# Mutations in a minibinder for a putative pre-16S rRNA nuclease

The site on this putative pre-16S rRNA nuclease from Bacillota posed a mixed chemical problem. Leucine, methionine and tryptophan side chains lay among charged groups and backbone atoms, so a binder had to cover nonpolar surface while accommodating polar neighbours. The starting design was a helical minibinder of 91 residues.

Target: MFKPVLGLDLGLNTLGIAVSRSGHLVTGLANLHFPRGQFASAYTAVVKLAEKEMVGTIVLGRPCYPSGDPTEMTFVAEEFAKVLRTQLDRAGLNRVEIQLQDEQGSTLEAAANLHELGLNAKKQKPMIDRAAAEVILTRWLGDHGYDIWR

Starting design: MSRRERILKIYQSVKPILIKAIQFDLYDELSESDIEELEKSIRRMEELLEEDPDNSEEQRLFVRMFRFANTLLGIVEEEFEEVEEKKRRAA

Structure prediction before any mutation:
Amino acid sequence: MFKPVLGLDLGLNTLGIAVSRSGHLVTGLANLHFPRGQFASAYTAVVKLAEKEMVGTIVLGRPCYPSGDPTEMTFVAEEFAKVLRTQLDRAGLNRVEIQLQDEQGSTLEAAANLHELGLNAKKQKPMIDRAAAEVILTRWLGDHGYDIWR
Amino acid sequence: MSRRERILKIYQSVKPILIKAIQFDLYDELSESDIEELEKSIRRMEELLEEDPDNSEEQRLFVRMFRFANTLLGIVEEEFEEVEEKKRRAA
Repeated sequence: MFKPVLGLDLGLNTLGIAVSRSGHLVTGLANLHFPRGQFASAYTAVVKLAEKEMVGTIVLGRPCYPSGDPTEMTFVAEEFAKVLRTQLDRAGLNRVEIQLQDEQGSTLEAAANLHELGLNAKKQKPMIDRAAAEVILTRWLGDHGYDIWR
Repeated sequence: MSRRERILKIYQSVKPILIKAIQFDLYDELSESDIEELEKSIRRMEELLEEDPDNSEEQRLFVRMFRFANTLLGIVEEEFEEVEEKKRRAA
């Protein structure tokens, strides 16, 4: 039986969230906002969603340079994953996996996807982080052989 | 009513509400209950899509309708929360 998957796009001030409940469809859920580097509310929200959606895997975007070298955000994402692991375990969600997914160009692809829906740039702007999470999750599902409805 | 007809009926019901709210900045005229009902309706579209696991052109059309509605809902939710936060600060 398929277990839902969360996709996460972490920034210093934001968290974009998407879900796939079937492996076929990727659904944007949320854009969270928080003070720079203060991730407490983000951890709480992800744990609640993982429980509510009965998630099997959380896919976190892994930013890096095209060379594969880490950026500052690479280390931030890796630390987020470590703390999230602890928070999930404390909530009794120790079977939820966390996986990192390469997200090169995810923001640009997110903008193109929103443009394809016919939304003007002004209406697209608040949705970019959520759309980037959709891109990250779509890539992960594709890499894992799921039949994604495009 | 068929699955396809139910999907289309939901879309035709929710899309005008969401577009009107966005076009005319009517976020303060929506209640939390209104938002919740829109969320449930759009979640129902998603459930109906997933009940028929085909990847036909018709299914892809309905998926695009769902994505559009869900994106409009996301915009409305962001703006609604900003309005409600301002009200909380003023209180």

All structures and binding effects came from computation rather than measurement. Each mutant was made from, and compared with, the working design, meaning the best one so far.

## Aspartate 54 to tryptophan

Binder loop residue Asp54 made a backbone hydrogen bond to target Trp149. With tryptophan there, predicted binding was greatly reduced. Trp54 lay against Trp149, but the binder shifted and lost contact with target Arg21, suggesting that the bulky ring was hard to accommodate.

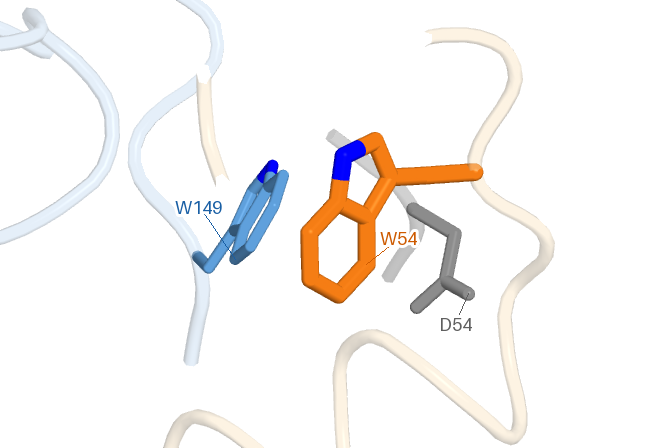
Aspartate 54 to tryptophan near Trp149, with the old side chain gray, the new one orange and target residues blue. In every panel, a dashed line is a polar contact in that particular model; the text goes by what most predictions agree on, which may be fewer bonds.

## Glutamine 59 to leucine and phenylalanine 66 to methionine

In binder helix 3, Gln59 touched target Trp149, and Phe66 covered target Leu25 and Thr27. The model rated this mutant far less likely to bind. It could not be placed reliably, and the two effects were inseparable.

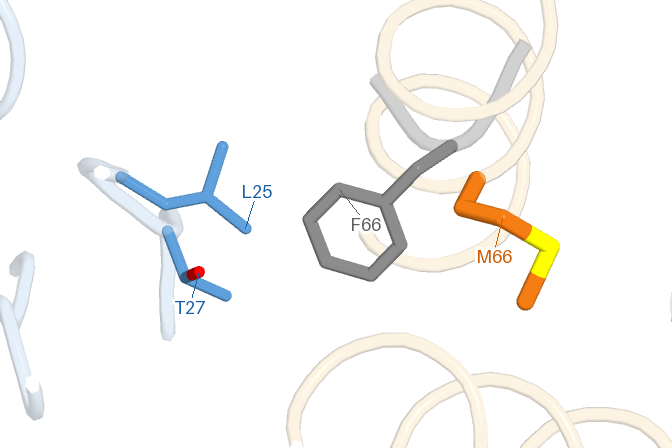
Phenylalanine 66 to methionine, overlaid on the earlier pose, with target Leu25 and Thr27.

## Phenylalanine 66 to alanine

This mutation alone removed the ring covering target Leu25 and Thr27. Predicted affinity was much lower. Ala66 made no lasting contact, probably because a methyl group could not reach that surface.

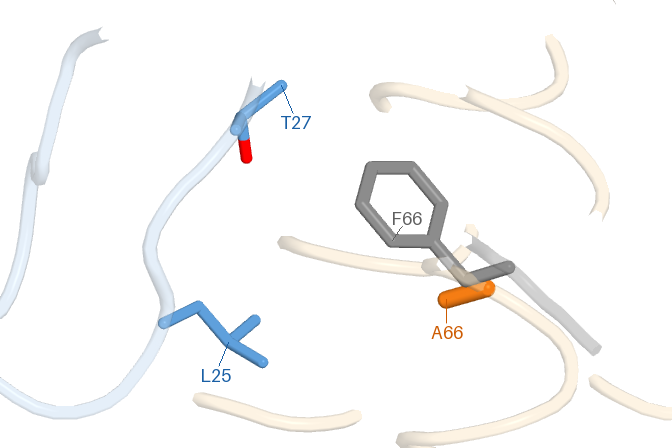
Phenylalanine 66 to alanine, with target Leu25 and Thr27.

## Proline 53 to tyrosine

Binder loop residue Pro53 only grazed target Trp149. Predicted binding was essentially unchanged. Tyr53 rested against Trp149, but neighbouring Asp54 and Asn55 lost their hydrogen bonds to the target, possibly cancelling any gain.

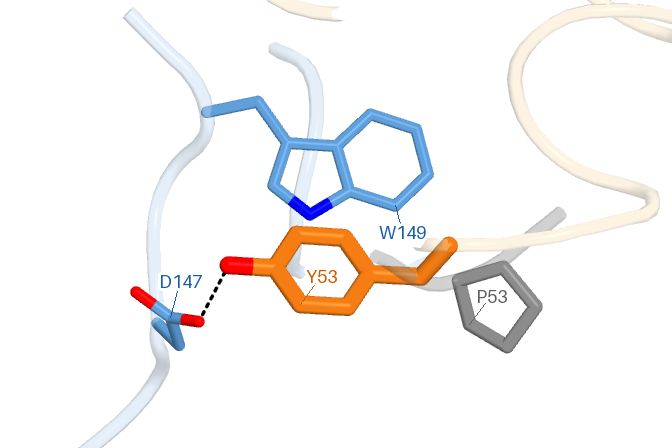
Proline 53 to tyrosine, with target Asp147 and Trp149.

## Leucine 72 to phenylalanine

Leu72, in binder helix 3, scarcely reached target Leu119. Predicted binding was improved, and this mutant became the working design. Phe72 packed against Leu119, its larger ring apparently closing a nonpolar gap.

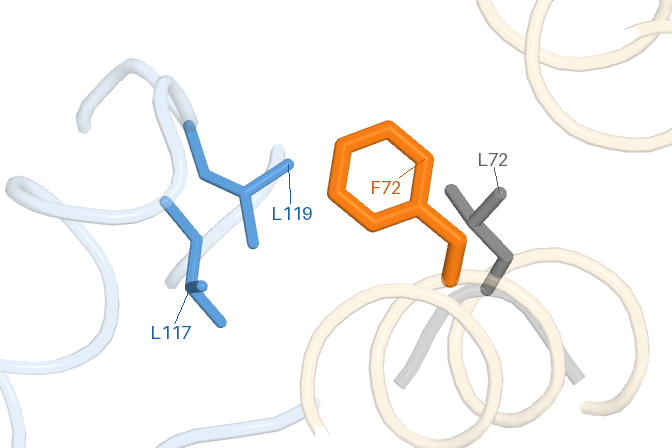
Leucine 72 to phenylalanine, with target Leu117 and Leu119.

## Aspartate 54 to isoleucine and isoleucine 75 to leucine

Binder Asp54 bonded through its backbone to target Trp149, while Ile75 in helix 3 touched target Leu119 and Met127. Predicted affinity was higher, and both mutations were carried forward. Ile54 had no persistent contact, so the backbone bond appeared dispensable. Leu75 kept both partners and added target Lys123, perhaps through a better-fitting shape, although neither mutation could be credited alone.

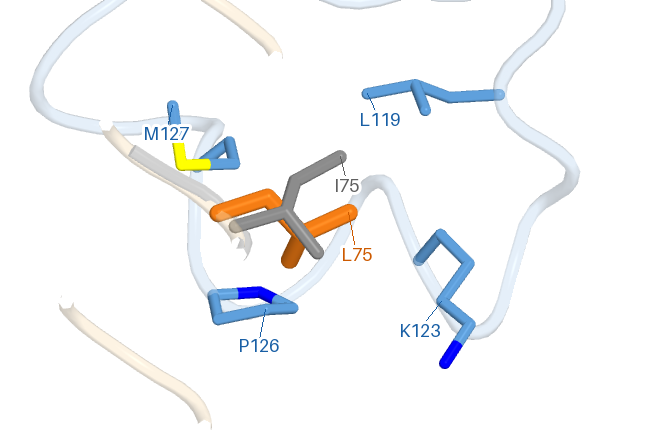
Isoleucine 75 to leucine, with target Leu119, Lys123, Pro126 and Met127.

## Glutamate 50 to leucine

Glu50, in binder helix 2, hydrogen-bonded to target Ser22. By the model, the mutant was less likely to bind. Leu50 touched target Ser22, His24 and Trp149 but could not form that bond, and binder Glu46 lost its bond to target Thr27. The extra packing apparently did not compensate.

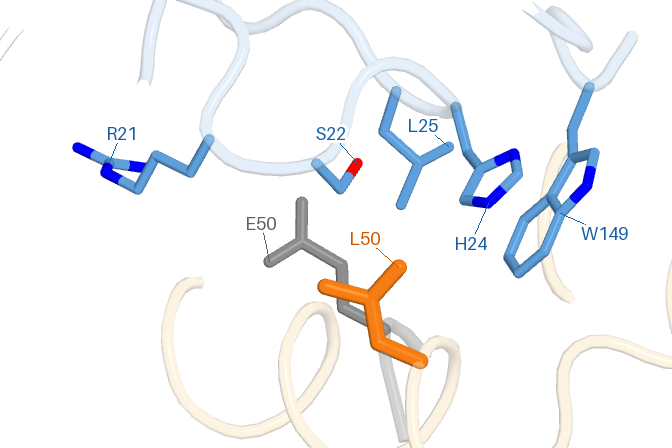
Glutamate 50 to leucine, with target Arg21, Ser22, His24, Leu25 and Trp149.

## Leucine 49 to alanine and phenylalanine 66 to asparagine

Leu49, in binder helix 2, brushed target Leu25 and Trp149, while Phe66 covered Leu25 and Thr27. Predicted binding was sharply reduced. Ala49 packed against both of its neighbours on the target. Asn66 kept Leu25 and bonded to the backbone of target Val26, but lost Thr27. Losing the ring was a plausible cause, as with Ala66, though Ala49 may have contributed.

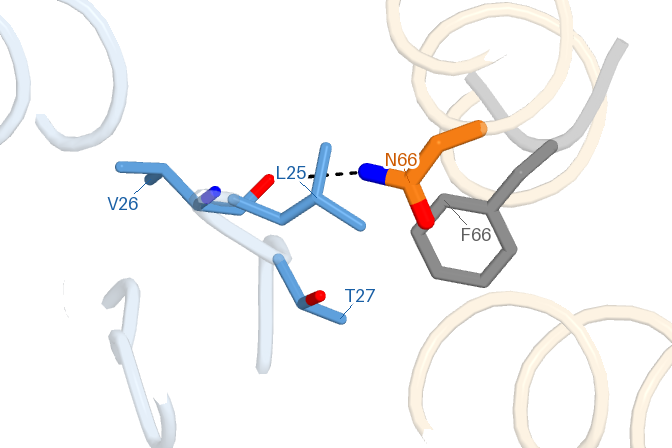
Phenylalanine 66 to asparagine, with target Leu25, Val26 and Thr27.

## Aspartate 52 to leucine

Binder loop residue Asp52 made only glancing contact with target Trp149. Predicted affinity stayed about the same. Leu52 found no stable partner, suggesting a peripheral position.

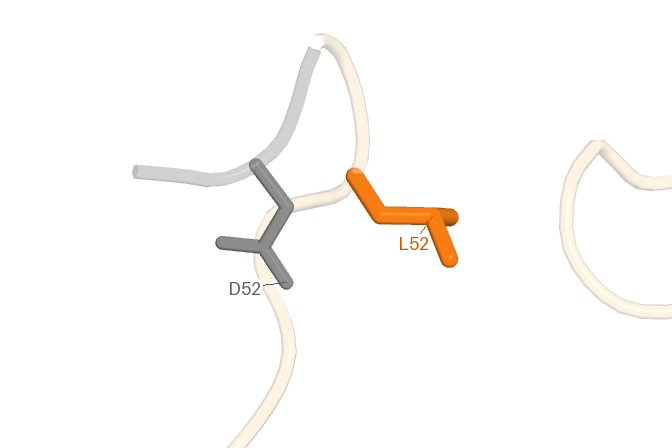
Aspartate 52 to leucine, with no target residue near enough to draw.

## Leucine 75 to glutamate

Binder Leu75 sat against target Leu119, Lys123 and Met127. Glutamate made binding far less likely in the model, and no dependable pose emerged. Burying a carboxylate against leucine and methionine was probably too costly, despite the nearby lysine.

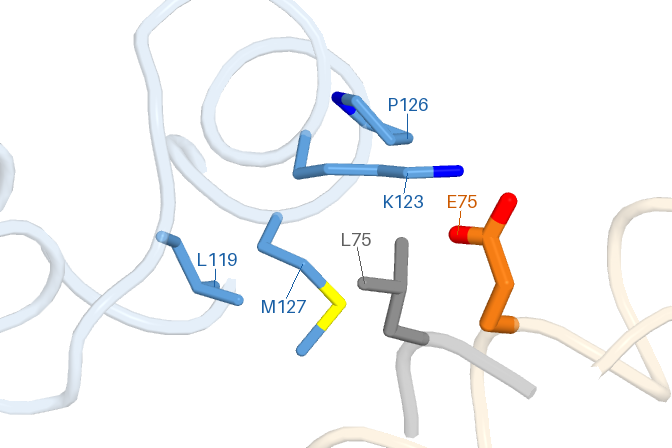
Leucine 75 to glutamate, overlaid on the earlier pose, with target Leu119, Lys123, Pro126 and Met127.

## Arginine 43 to methionine and glutamate 46 to leucine

In binder helix 2, Arg43 lay against the like-charged target Arg21. Glu46 formed a salt bridge with Arg21, hydrogen-bonded to target Thr27 and touched Leu25. Predicted affinity was far lower, and the binder's placement became uncertain. Losing the polar bonds of Glu46 was a likely cause, but neither mutation was isolated.

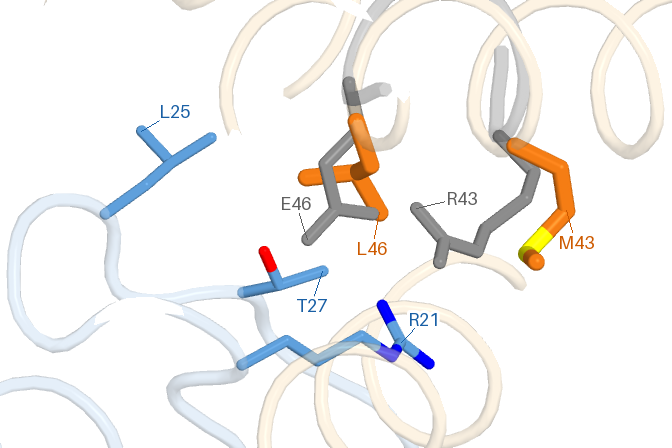
Arginine 43 to methionine and glutamate 46 to leucine, overlaid on the earlier pose, with target Arg21, Leu25 and Thr27.

## Glutamine 59 to arginine and arginine 64 to tryptophan

In binder helix 3, Gln59 rested on target Trp149 and Arg64 skimmed target Arg150. Together the mutations greatly reduced predicted binding. Arg59 kept Trp149 and gained a salt bridge with target Asp147, while Trp64 made no lasting contact. Binder Glu46 lost packing and Glu50 lost its hydrogen bond, which may have outweighed the new bridge.

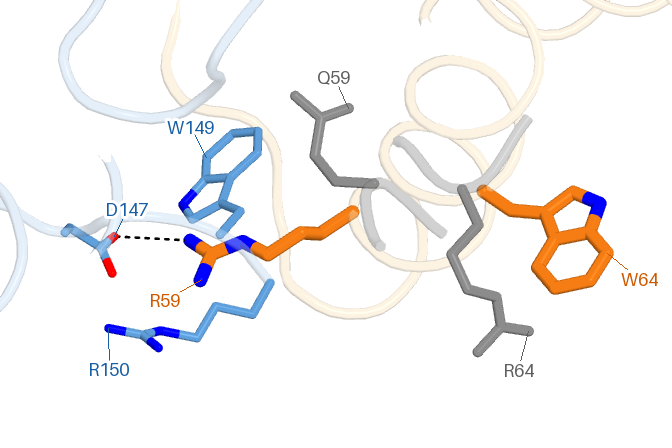
Glutamine 59 to arginine and arginine 64 to tryptophan, with target Asp147, Trp149 and Arg150.

## Glutamate 78 to aspartate

Glu78, in binder helix 3, hydrogen-bonded to target Asn31 and touched Pro126. Predicted affinity was lower with aspartate. Asp78 lost Asn31 and only grazed Pro126, apparently too short despite carrying the same charge.

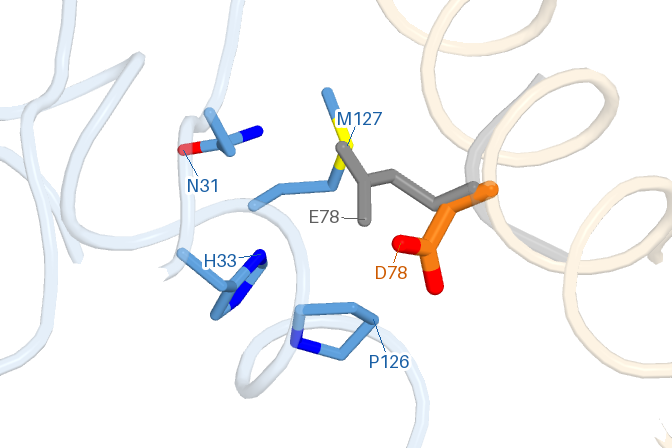
Glutamate 78 to aspartate, with target Asn31, His33, Pro126 and Met127.

## Leucine 61 to glutamine and glutamate 78 to glutamine

Leu61, in binder helix 3, had no regular target contact, whereas Glu78 engaged target Asn31 and Pro126. Predicted binding was about level. Gln61 likewise found no partner, and Gln78 bonded to the Pro126 backbone instead of Asn31. Reach therefore seemed to matter more than charge at position 78.

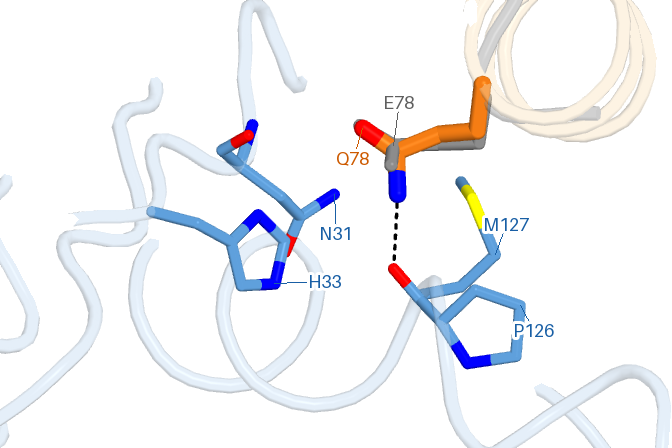
Glutamate 78 to glutamine, with target Asn31, His33, Pro126 and Met127.

## Arginine 43 to lysine

Binder Arg43 leaned against target Arg21. Lysine left predicted affinity practically unchanged. Lys43 lost the packing but kept a positive charge nearby, suggesting that this packing contributed little.

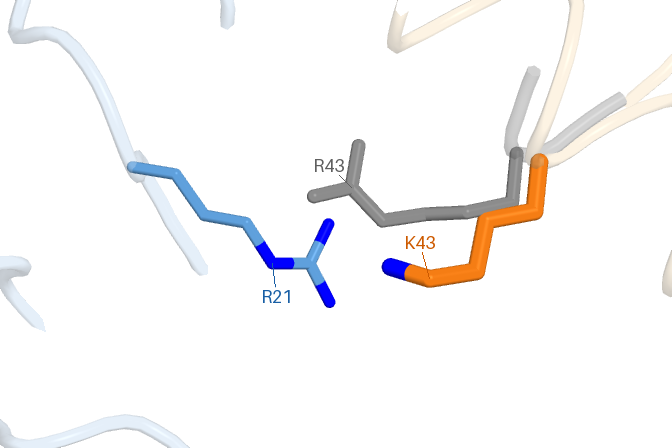
Arginine 43 to lysine, with target Arg21.

## What the predictions favored

The best design combined leucine 72 to phenylalanine, aspartate 54 to isoleucine and isoleucine 75 to leucine. Its interface was confidently modelled, and its predicted binding was greatly improved over the start.

Final design: MSRRERILKIYQSVKPILIKAIQFDLYDELSESDIEELEKSIRRMEELLEEDPINSEEQRLFVRMFRFANTFLGLVEEEFEEVEEKKRRAA

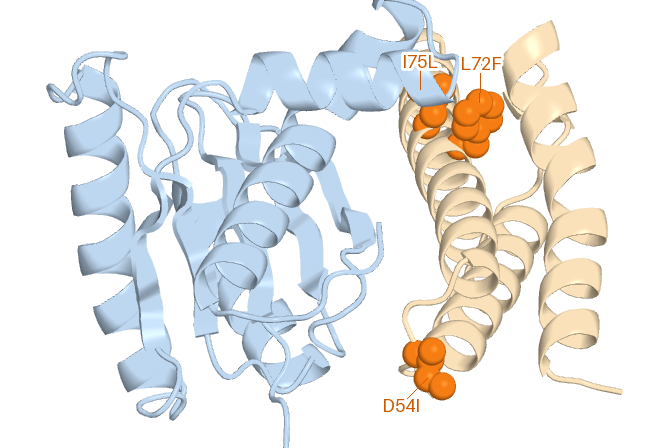
The final complex, with the target pale blue, the binder pale orange and the changed side chains as orange spheres.

The predictions favored nonpolar side chains along binder helix 3: an aromatic ring at 66 over target Leu25 and Thr27, phenylalanine at 72 against Leu119, and leucine at 75 beside Leu119, Lys123 and Met127. They also favored keeping Glu50 for target Ser22, a long polar side chain at 78 and, less certainly, Glu46 for target Arg21 and Thr27.

Binder positions 43, 52, 53 and 61 tolerated lysine, leucine, tyrosine and glutamine, respectively, without predicted gain. The changes to avoid were a small side chain at 66, a negative charge at 75, shortening at 78, tryptophan at 54, and trading the polar bonds of helix 2 for nonpolar contact.